Designing a minibinder for phosphoribosylglycinamide formyltransferase 1

Target, phosphoribosylglycinamide formyltransferase 1: MAAEVVAAREFNSRADYGAALAARLDGADLVALAGFMQVLDAVFIRRFAGRVLNIHPSLLPAYKGLDTHRRAIEAGETRHGCSVHFVTEELDAGPLIMQAEVAVAPDDTPAALAARVLREEHRIYPRAVALVCDGRIEMRDGRCLLDGRVLQQPLTPDAPL

Starting binder: MRRREREEESREKRRLAREILRAFRAAAERFGEEAEYEFIEVEEEDEDGEEHAPFIIAMRRRR

Co-folded model of the target and the binder:
Amino acid sequence: MAAEVVAAREFNSRADYGAALAARLDGADLVALAGFMQVLDAVFIRRFAGRVLNIHPSLLPAYKGLDTHRRAIEAGETRHGCSVHFVTEELDAGPLIMQAEVAVAPDDTPAALAARVLREEHRIYPRAVALVCDGRIEMRDGRCLLDGRVLQQPLTPDAPL
Amino acid sequence: MRRREREEESREKRRLAREILRAFRAAAERFGEEAEYEFIEVEEEDEDGEEHAPFIIAMRRRR
Repeated sequence: MAAEVVAAREFNSRADYGAALAARLDGADLVALAGFMQVLDAVFIRRFAGRVLNIHPSLLPAYKGLDTHRRAIEAGETRHGCSVHFVTEELDAGPLIMQAEVAVAPDDTPAALAARVLREEHRIYPRAVALVCDGRIEMRDGRCLLDGRVLQQPLTPDAPL
Repeated sequence: MRRREREEESREKRRLAREILRAFRAAAERFGEEAEYEFIEVEEEDEDGEEHAPFIIAMRRRR
């Protein structure tokens, strides 16, 4: 899969960098992010409202930000996971679509836990994409709807649909 | 072997991107549409200098 690299150092400001990325996304029906840092500004988010998805390696709202696997282990968590959500202006806080839970083993390293979480990311992210593309999941007024009704809890990998 | 770990992370992220694209293509096909995409690796400076290799996939449906 061919990739194009867009480097921040080529731009005079964060706003110019965000504008260049937004220009490359023009005409997109859906945008999927992973590992994303906050380079997209409010103008982009508003323009693409409801069409931007991200996956975060925690059971949001727990462990927003970086280095979630280490943080979960050091906190003594027995449960961890990943979350697919709509992107809004607030980092890691947009409406949740789907979550998958994993156990944290007593002897986990961050790398072992990350690999376990990543396996679940492969299960839930493609499924969330399918639901959005089929019009079954949408964002309206800052909420996630499933088949026209406000989703009360994130879907799980085995949710009957 | 830090470089090896970063290379493995990159490969896993590309696999995830392919799974996402597969789901998108299947959806487009159900509606009789073609799927087009652009895969973008985002290069950002941070104070720690590495670890996260974020990506963006722009996906388009064409009739």

All structures here are computed models, and every binding outcome is a prediction drawn from them rather than a measurement.

1. The starting binder, our current lead, receives I57→M and R60→L in its second strand. I57 pairs backbones with target A32, while R60 hydrogen-bonds to the backbone of target R24 and D26. For this variant, predicted binding deteriorates sharply. M57 keeps the pairing, but L60 merely rests against target A28. A hydrophobic side chain may suit this loop's exposed backbone poorly, though either replacement could be responsible.

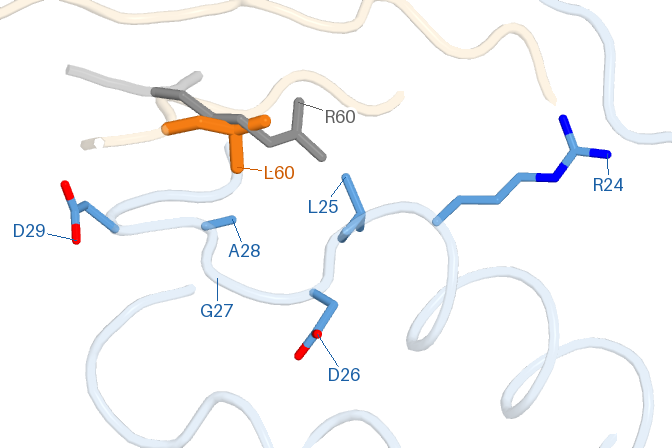
R60→L beside target residues R24 to D29, with the old side chain gray, the new one orange and the target blue. Each close-up shows one of several predicted models, with close polar atoms joined by dashes; the text goes by what most predictions agree on, which may be fewer bonds.

2. The binder's helix takes R14→L, L16→P, E19→F and F31→L. L16 lies against target E121, H122 and Y125, and F31 against D134; R14 only grazes target M1, and E19 grazes H122 and P126. The set appears strongly detrimental to predicted binding. F19 gains contacts along the target helix, but P16 and L31 scarcely reach it. Proline is the natural suspect, since it lacks the backbone NH that a helix needs.

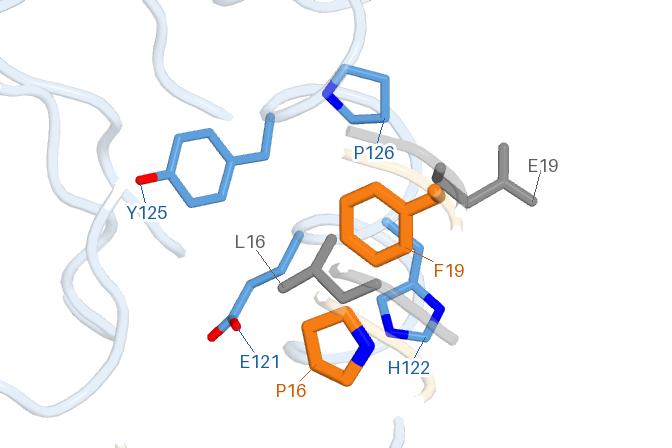
E19→F and L16→P near target E121, H122, Y125 and P126.

3. F39→L and E44→D alter the binder's first strand. F39 covers target M1 and A3 and pairs backbones with E4, whereas E44 only brushes target Y17, M37 and V39. The pair is a large predicted loss for binding. L39 keeps the same partners and D44 gains a salt bridge to target R14, so these contacts offer little explanation. Leucine may cover the target's N-terminus less fully than a flat ring.

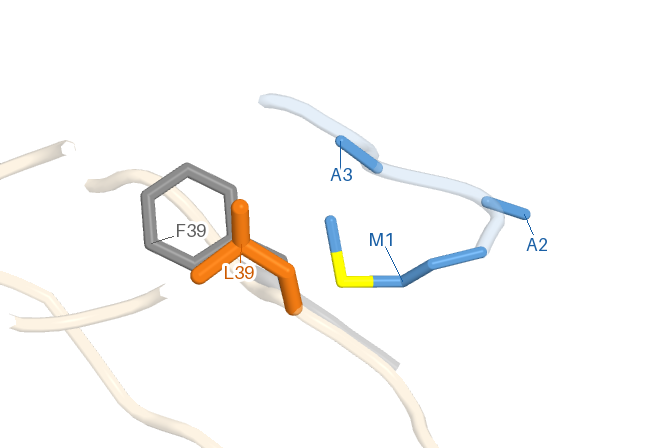
F39→L beside target M1, A2 and A3.

4. This trial makes E51→R and F55→L. Binder E51 has no lasting target contact, while F55 meets target A34 through both backbone pairing and packing. For this variant, modeled binding persists essentially unchanged, and the current lead stays. L55 gives up the packing but holds the pairing, and R51 sits near the like-charged target R9. The ring at 55 seems dispensable when another hydrophobic group takes its place.

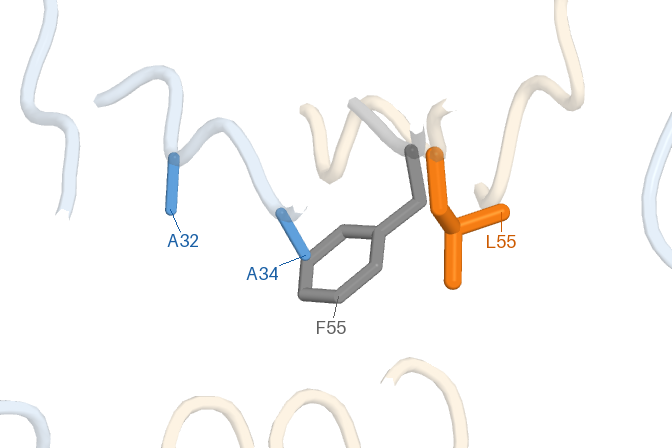
F55→L near target A32 and A34.

5. Next come L16→I, at the binder residue facing target E121, H122 and Y125, and F55→Q, opposite target A34. Together they appear highly detrimental to predicted binding. I16 keeps its neighbors and adds target L118, and Q55 still pairs with A34 while touching F36, so lost local contacts are not the answer. Isoleucine's branching next to the backbone may fit the helix poorly, or position 55 may disfavor polar groups.

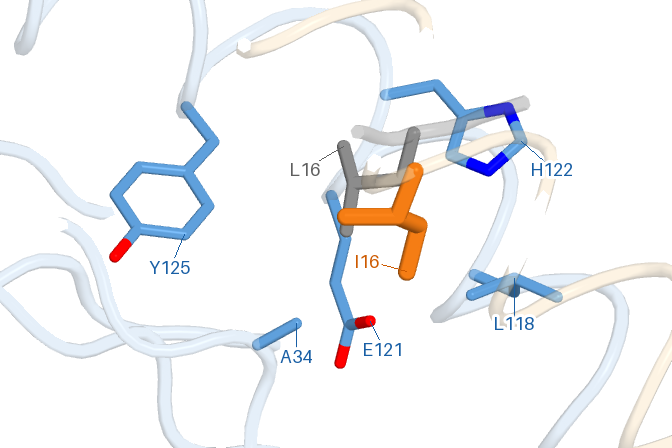
L16→I among target A34, L118, E121, H122 and Y125.

6. Y37→N, E44→G, A58→N and R60→N span both binder strands. Y37 touches target M1, A58 touches L25, and R60 bonds to the backbone of R24 and D26; E44 is barely engaged. The combination is a plain predicted loss for binding. N58 and N60 find backbone hydrogen bonds to target R24 and D29, respectively, but N37 and G44 contribute little. Perhaps the new bonds cannot offset the missing ring, the missing charge and glycine's flexibility.

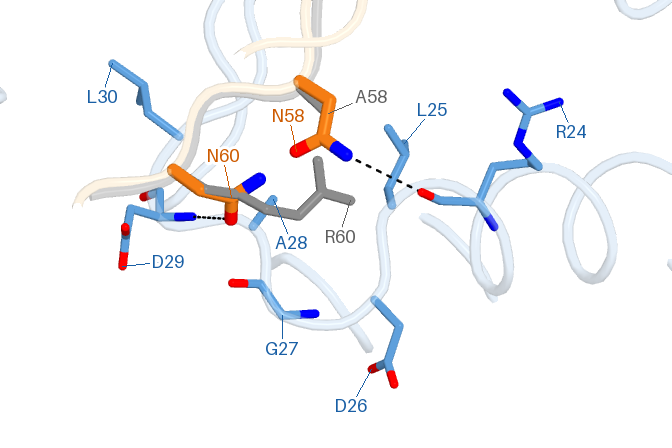
R60→N and A58→N along target residues R24 to L30.

7. F24→M changes a binder helix residue resting on target C133, and P54→A a strand residue against target G35. For this variant, predicted binding improves, and both replacements enter the current lead. M24 settles against target L30 and V129, and A54 against F36. Binder K13 also gains contacts, including a salt bridge to target E121. Flexible methionine may fit the hydrophobic patch better, and alanine may relax the strand, but their contributions cannot be separated.

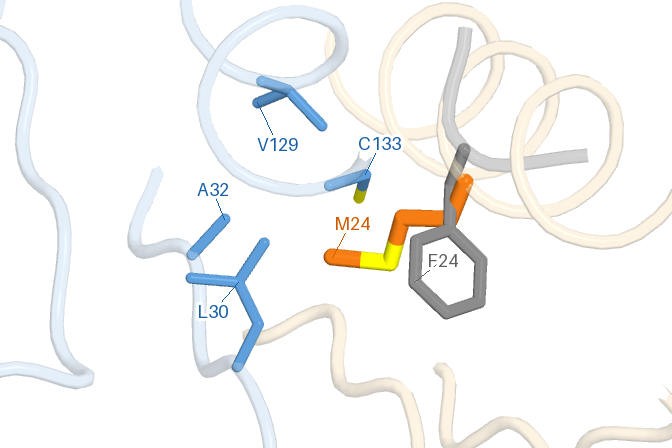
F24→M among target L30, A32, V129 and C133.

8. The binder now takes E12→N and E44→L. In the current lead, E12 touches target L118 and bonds through its backbone to H122, while E44 bonds to the backbone of target M37 and touches Q38. The pair appears inconsequential for predicted binding and is not kept. N12 retains only the L118 contact, and L44 skims the surface. Neither glutamate's charge seems essential.

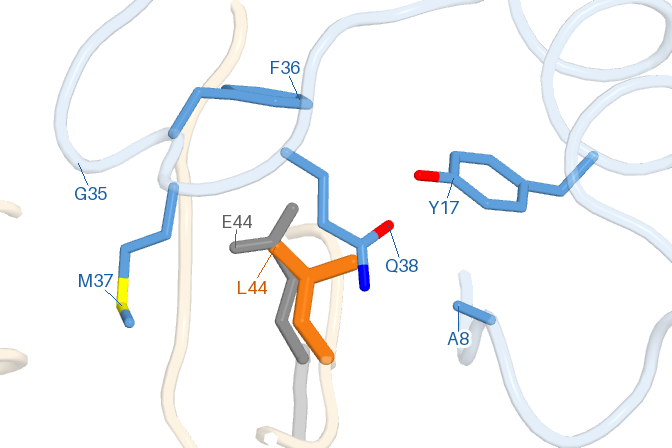
E44→L near target A8, Y17 and G35 to Q38.

9. This trial combines F31→N, E44→L, E45→L and M59→L. Binder F31 leans on target D134, E44 meets M37 and Q38, E45 grazes R9 and Q38, and M59 pairs backbones with D29 and L30. The set is binding-neutral in the prediction, leaving the current lead in place. N31 hydrogen-bonds to target D134, L44 touches Y17, L45 stays peripheral, and L59 keeps its pairing while nestling against L30. Reasonable substitute contacts probably account for the tolerance.

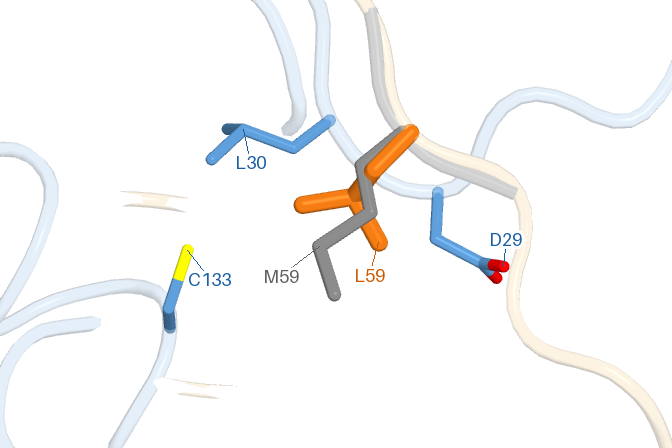
M59→L beside target D29, L30 and C133.

10. Here the replacements are L16→Q, A27→S, E44→L and M59→I. Binder L16 contacts target E121, H122, Y125 and P126, and A27 contacts C133; E44 again starts beside M37 and Q38, and M59 beside D29 and L30. For this variant, predicted binding deteriorates severely. Q16 touches only target L118 and S27 leaves C133, although I59 and L44 gain contacts. Since L44 was tolerated earlier, polar groups on the helix's hydrophobic face are the likelier cause.

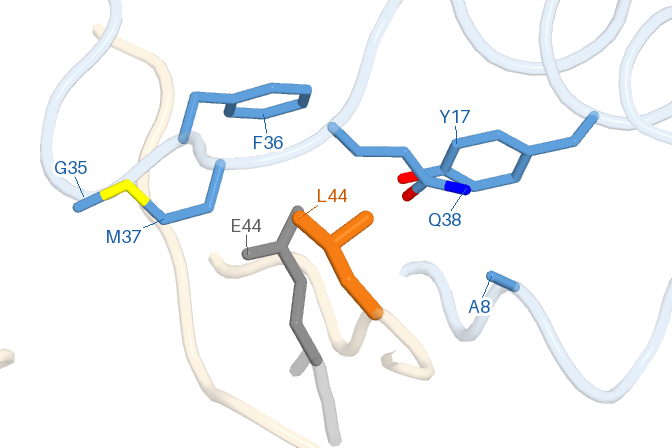
E44→L beside target A8, Y17 and G35 to Q38.

11. Y37→F and E43→S return to the binder's first strand. Y37 now barely reaches target M1; E43 touches V5 and A7, pairs backbones with V6 and A8, and forms a salt bridge with R9. The replacements appear inconsequential for modeled binding and are set aside. F37 contacts target M1, and S43 loses the salt bridge but preserves the pairing. The backbone at 43 probably matters more than the charge.

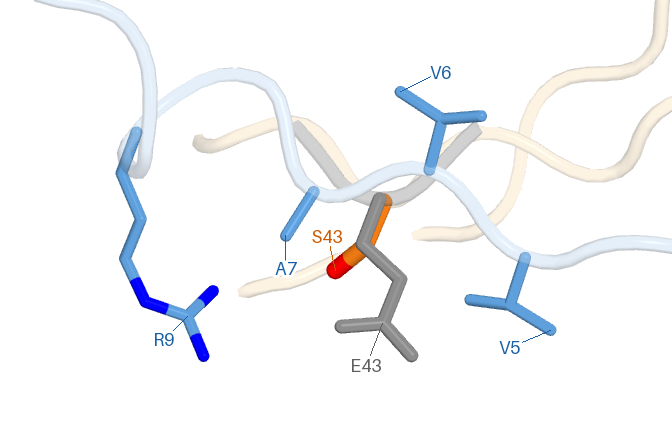
E43→S alongside target V5, V6, A7 and R9.

12. The binder receives K13→N, L16→M, H52→Y and R61→Y. K13 touches target G35 and L118 and bridges to E121, L16 lies along the E121 to P126 stretch, H52 touches M37, and R61 bonds to D29 and C133. The set is a predicted gain for binding and becomes the current lead. N13 meets target A34 and G35, while M16 reaches A34 and still contacts E121, H122 and Y125. Y52 touches target F36 and bonds to its backbone, and Y61 lies against D29. A closer fit may outweigh the lost salt bridge, though no single replacement can be credited.

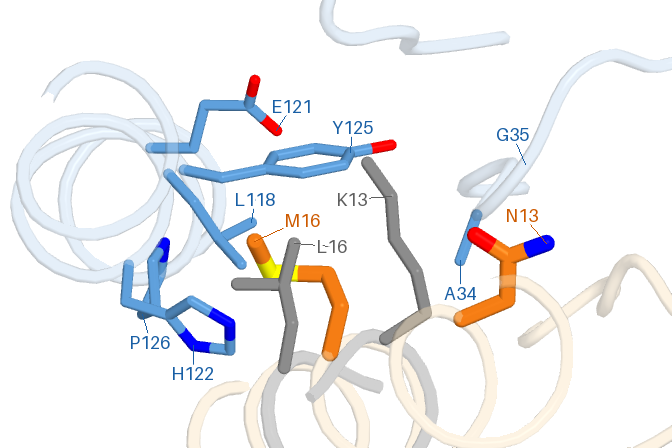
L16→M and K13→N between target A34 and G35 and the helix residues L118, E121, H122, Y125 and P126.

13. I20→R, F39→W, E41→Q and F55→H come together. Binder I20 sits against target Y125, P126 and V129, and F39 covers M1 to A3; E41 pairs backbones with E4 and V6, and F55 with A34. For this variant, predicted binding deteriorates greatly. The binder shifts, R20 forms a salt bridge with target E121, and W39 loses its hold on the N-terminus, although Q41 and H55 stay paired. A charge on the hydrophobic patch and an oversized ring could each disturb the fit.

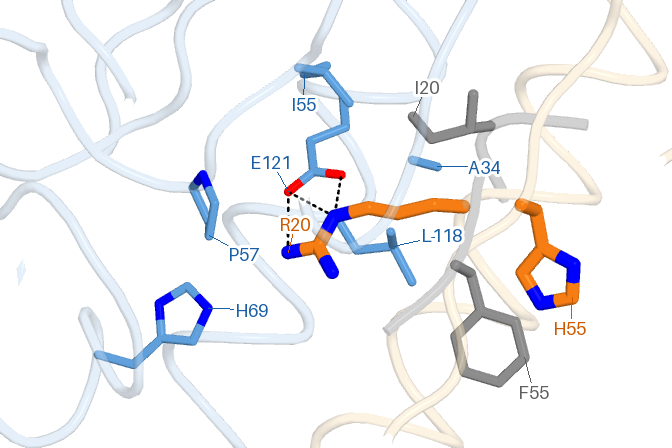
I20→R and F55→H near target A34, P57, L118 and E121, with the old binder overlaid on the new pose.

14. This trial makes A17→F, M24→F, M59→Y and Y61→T. Binder A17 grazes target A34, M24 touches L30, M59 touches C133 and pairs with D29 and L30, and Y61 adjoins D29. The set appears very detrimental to predicted binding. T61 hydrogen-bonds to target D29, and the new rings all add contacts, with F24 and Y59 both meeting L30 and C133. Yet binder E12 loses target H122 and N13 loses A34, suggesting that the extra bulk displaces the helix.

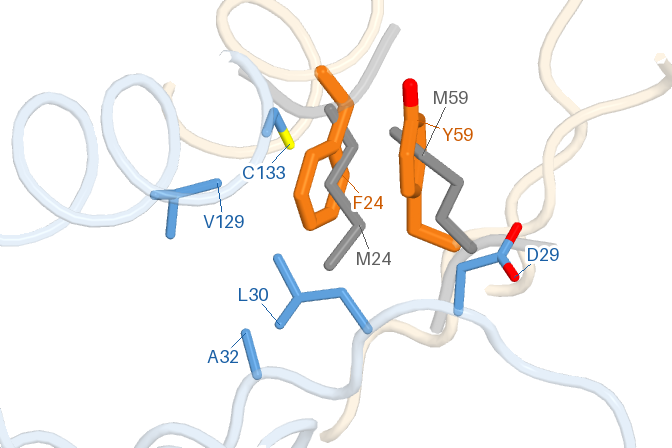
M59→Y and M24→F around target D29, L30, A32, V129 and C133.

15. Next are E43→I and R60→K. Binder E43 touches target A7 and bonds to A8, R14 and Y17, while R60 bonds to the backbone of R24 and D26. The pair is predicted to be binding-neutral, so the current lead stands. I43 pairs backbones with target V6 and A8, and K60 touches G27 without arginine's hydrogen bonds. Compared with leucine and asparagine at 60, this suggests that length or positive charge matters more than those particular bonds.

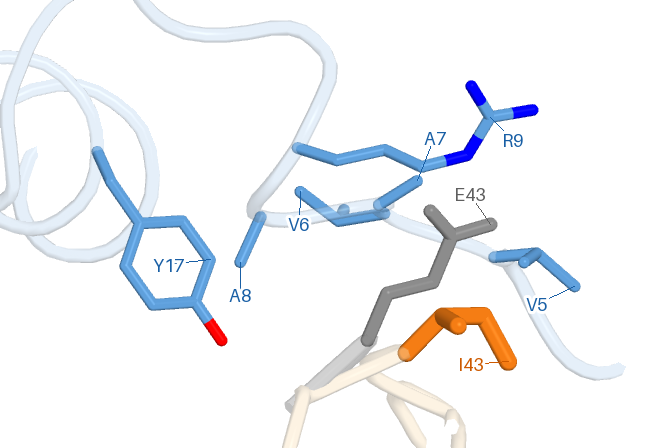
E43→I alongside target V5 to R9 and Y17.

16. I20→F and A23→V enlarge two binder helix residues, both touching target P126 and V129, with I20 also against Y125. For this variant, predicted binding deteriorates substantially. Both lose target V129, F20 moves toward L118, E121 and H122, and binder E12 loses its contacts. This patch probably has little room for larger side chains, even hydrophobic ones.

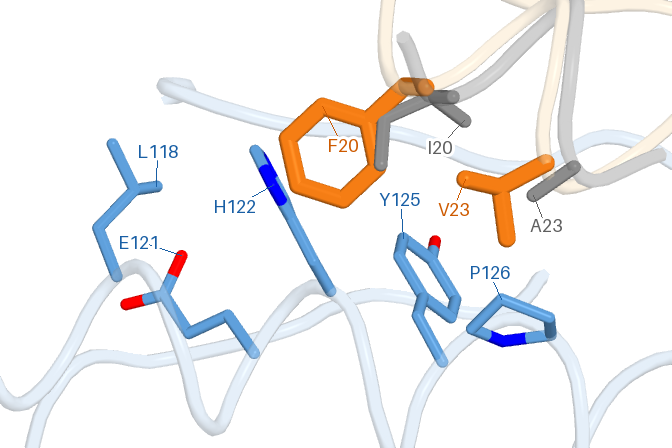
I20→F and A23→V near target L118, E121, H122, Y125 and P126, with the old binder overlaid on the new pose.

The best design comes from trial 12 and carries K13→N, L16→M, F24→M, H52→Y, P54→A and R61→Y. Its interface is modeled with confidence, and its predicted binding is far better than the starting binder's.

Final binder: MRRREREEESRENRRMAREILRAMRAAAERFGEEAEYEFIEVEEEDEDGEEYAAFIIAMRYRR

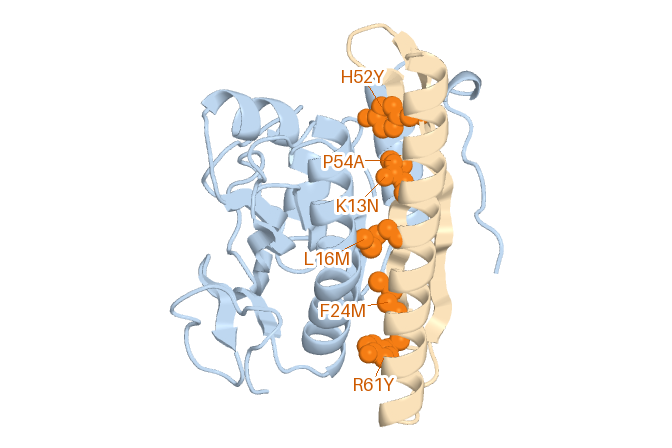
The whole final complex, with the target pale blue, the binder pale orange and side chains that differ from the start as orange spheres.

The predictions favor a binder that joins two strands and a helix to this target. Binder positions 39 and 41 pair backbones with target E4 and V6, and positions 55, 57 and 59 with A34, A32, L30 and D29. Along these strands, the favored side chains are phenylalanine at 39, phenylalanine or leucine at 55, methionine or leucine at 59, and arginine or lysine at 60. Tyrosines at 52 and 61 and alanine at 54 belong to the improved combinations, while positions 43 and 44 accept varied chemistry.

On the binder helix, the predictions favor modest hydrophobic side chains: methionine or leucine at 16 against target E121, H122 and Y125, isoleucine at 20 and alanine at 23 against P126 and V129, methionine at 24 against L30, and alanine at 27 against C133. Proline, polar or charged groups at these positions, and added bulk near target L30, V129 and C133, are best avoided. Because every trial changes several residues, these preferences remain inferences.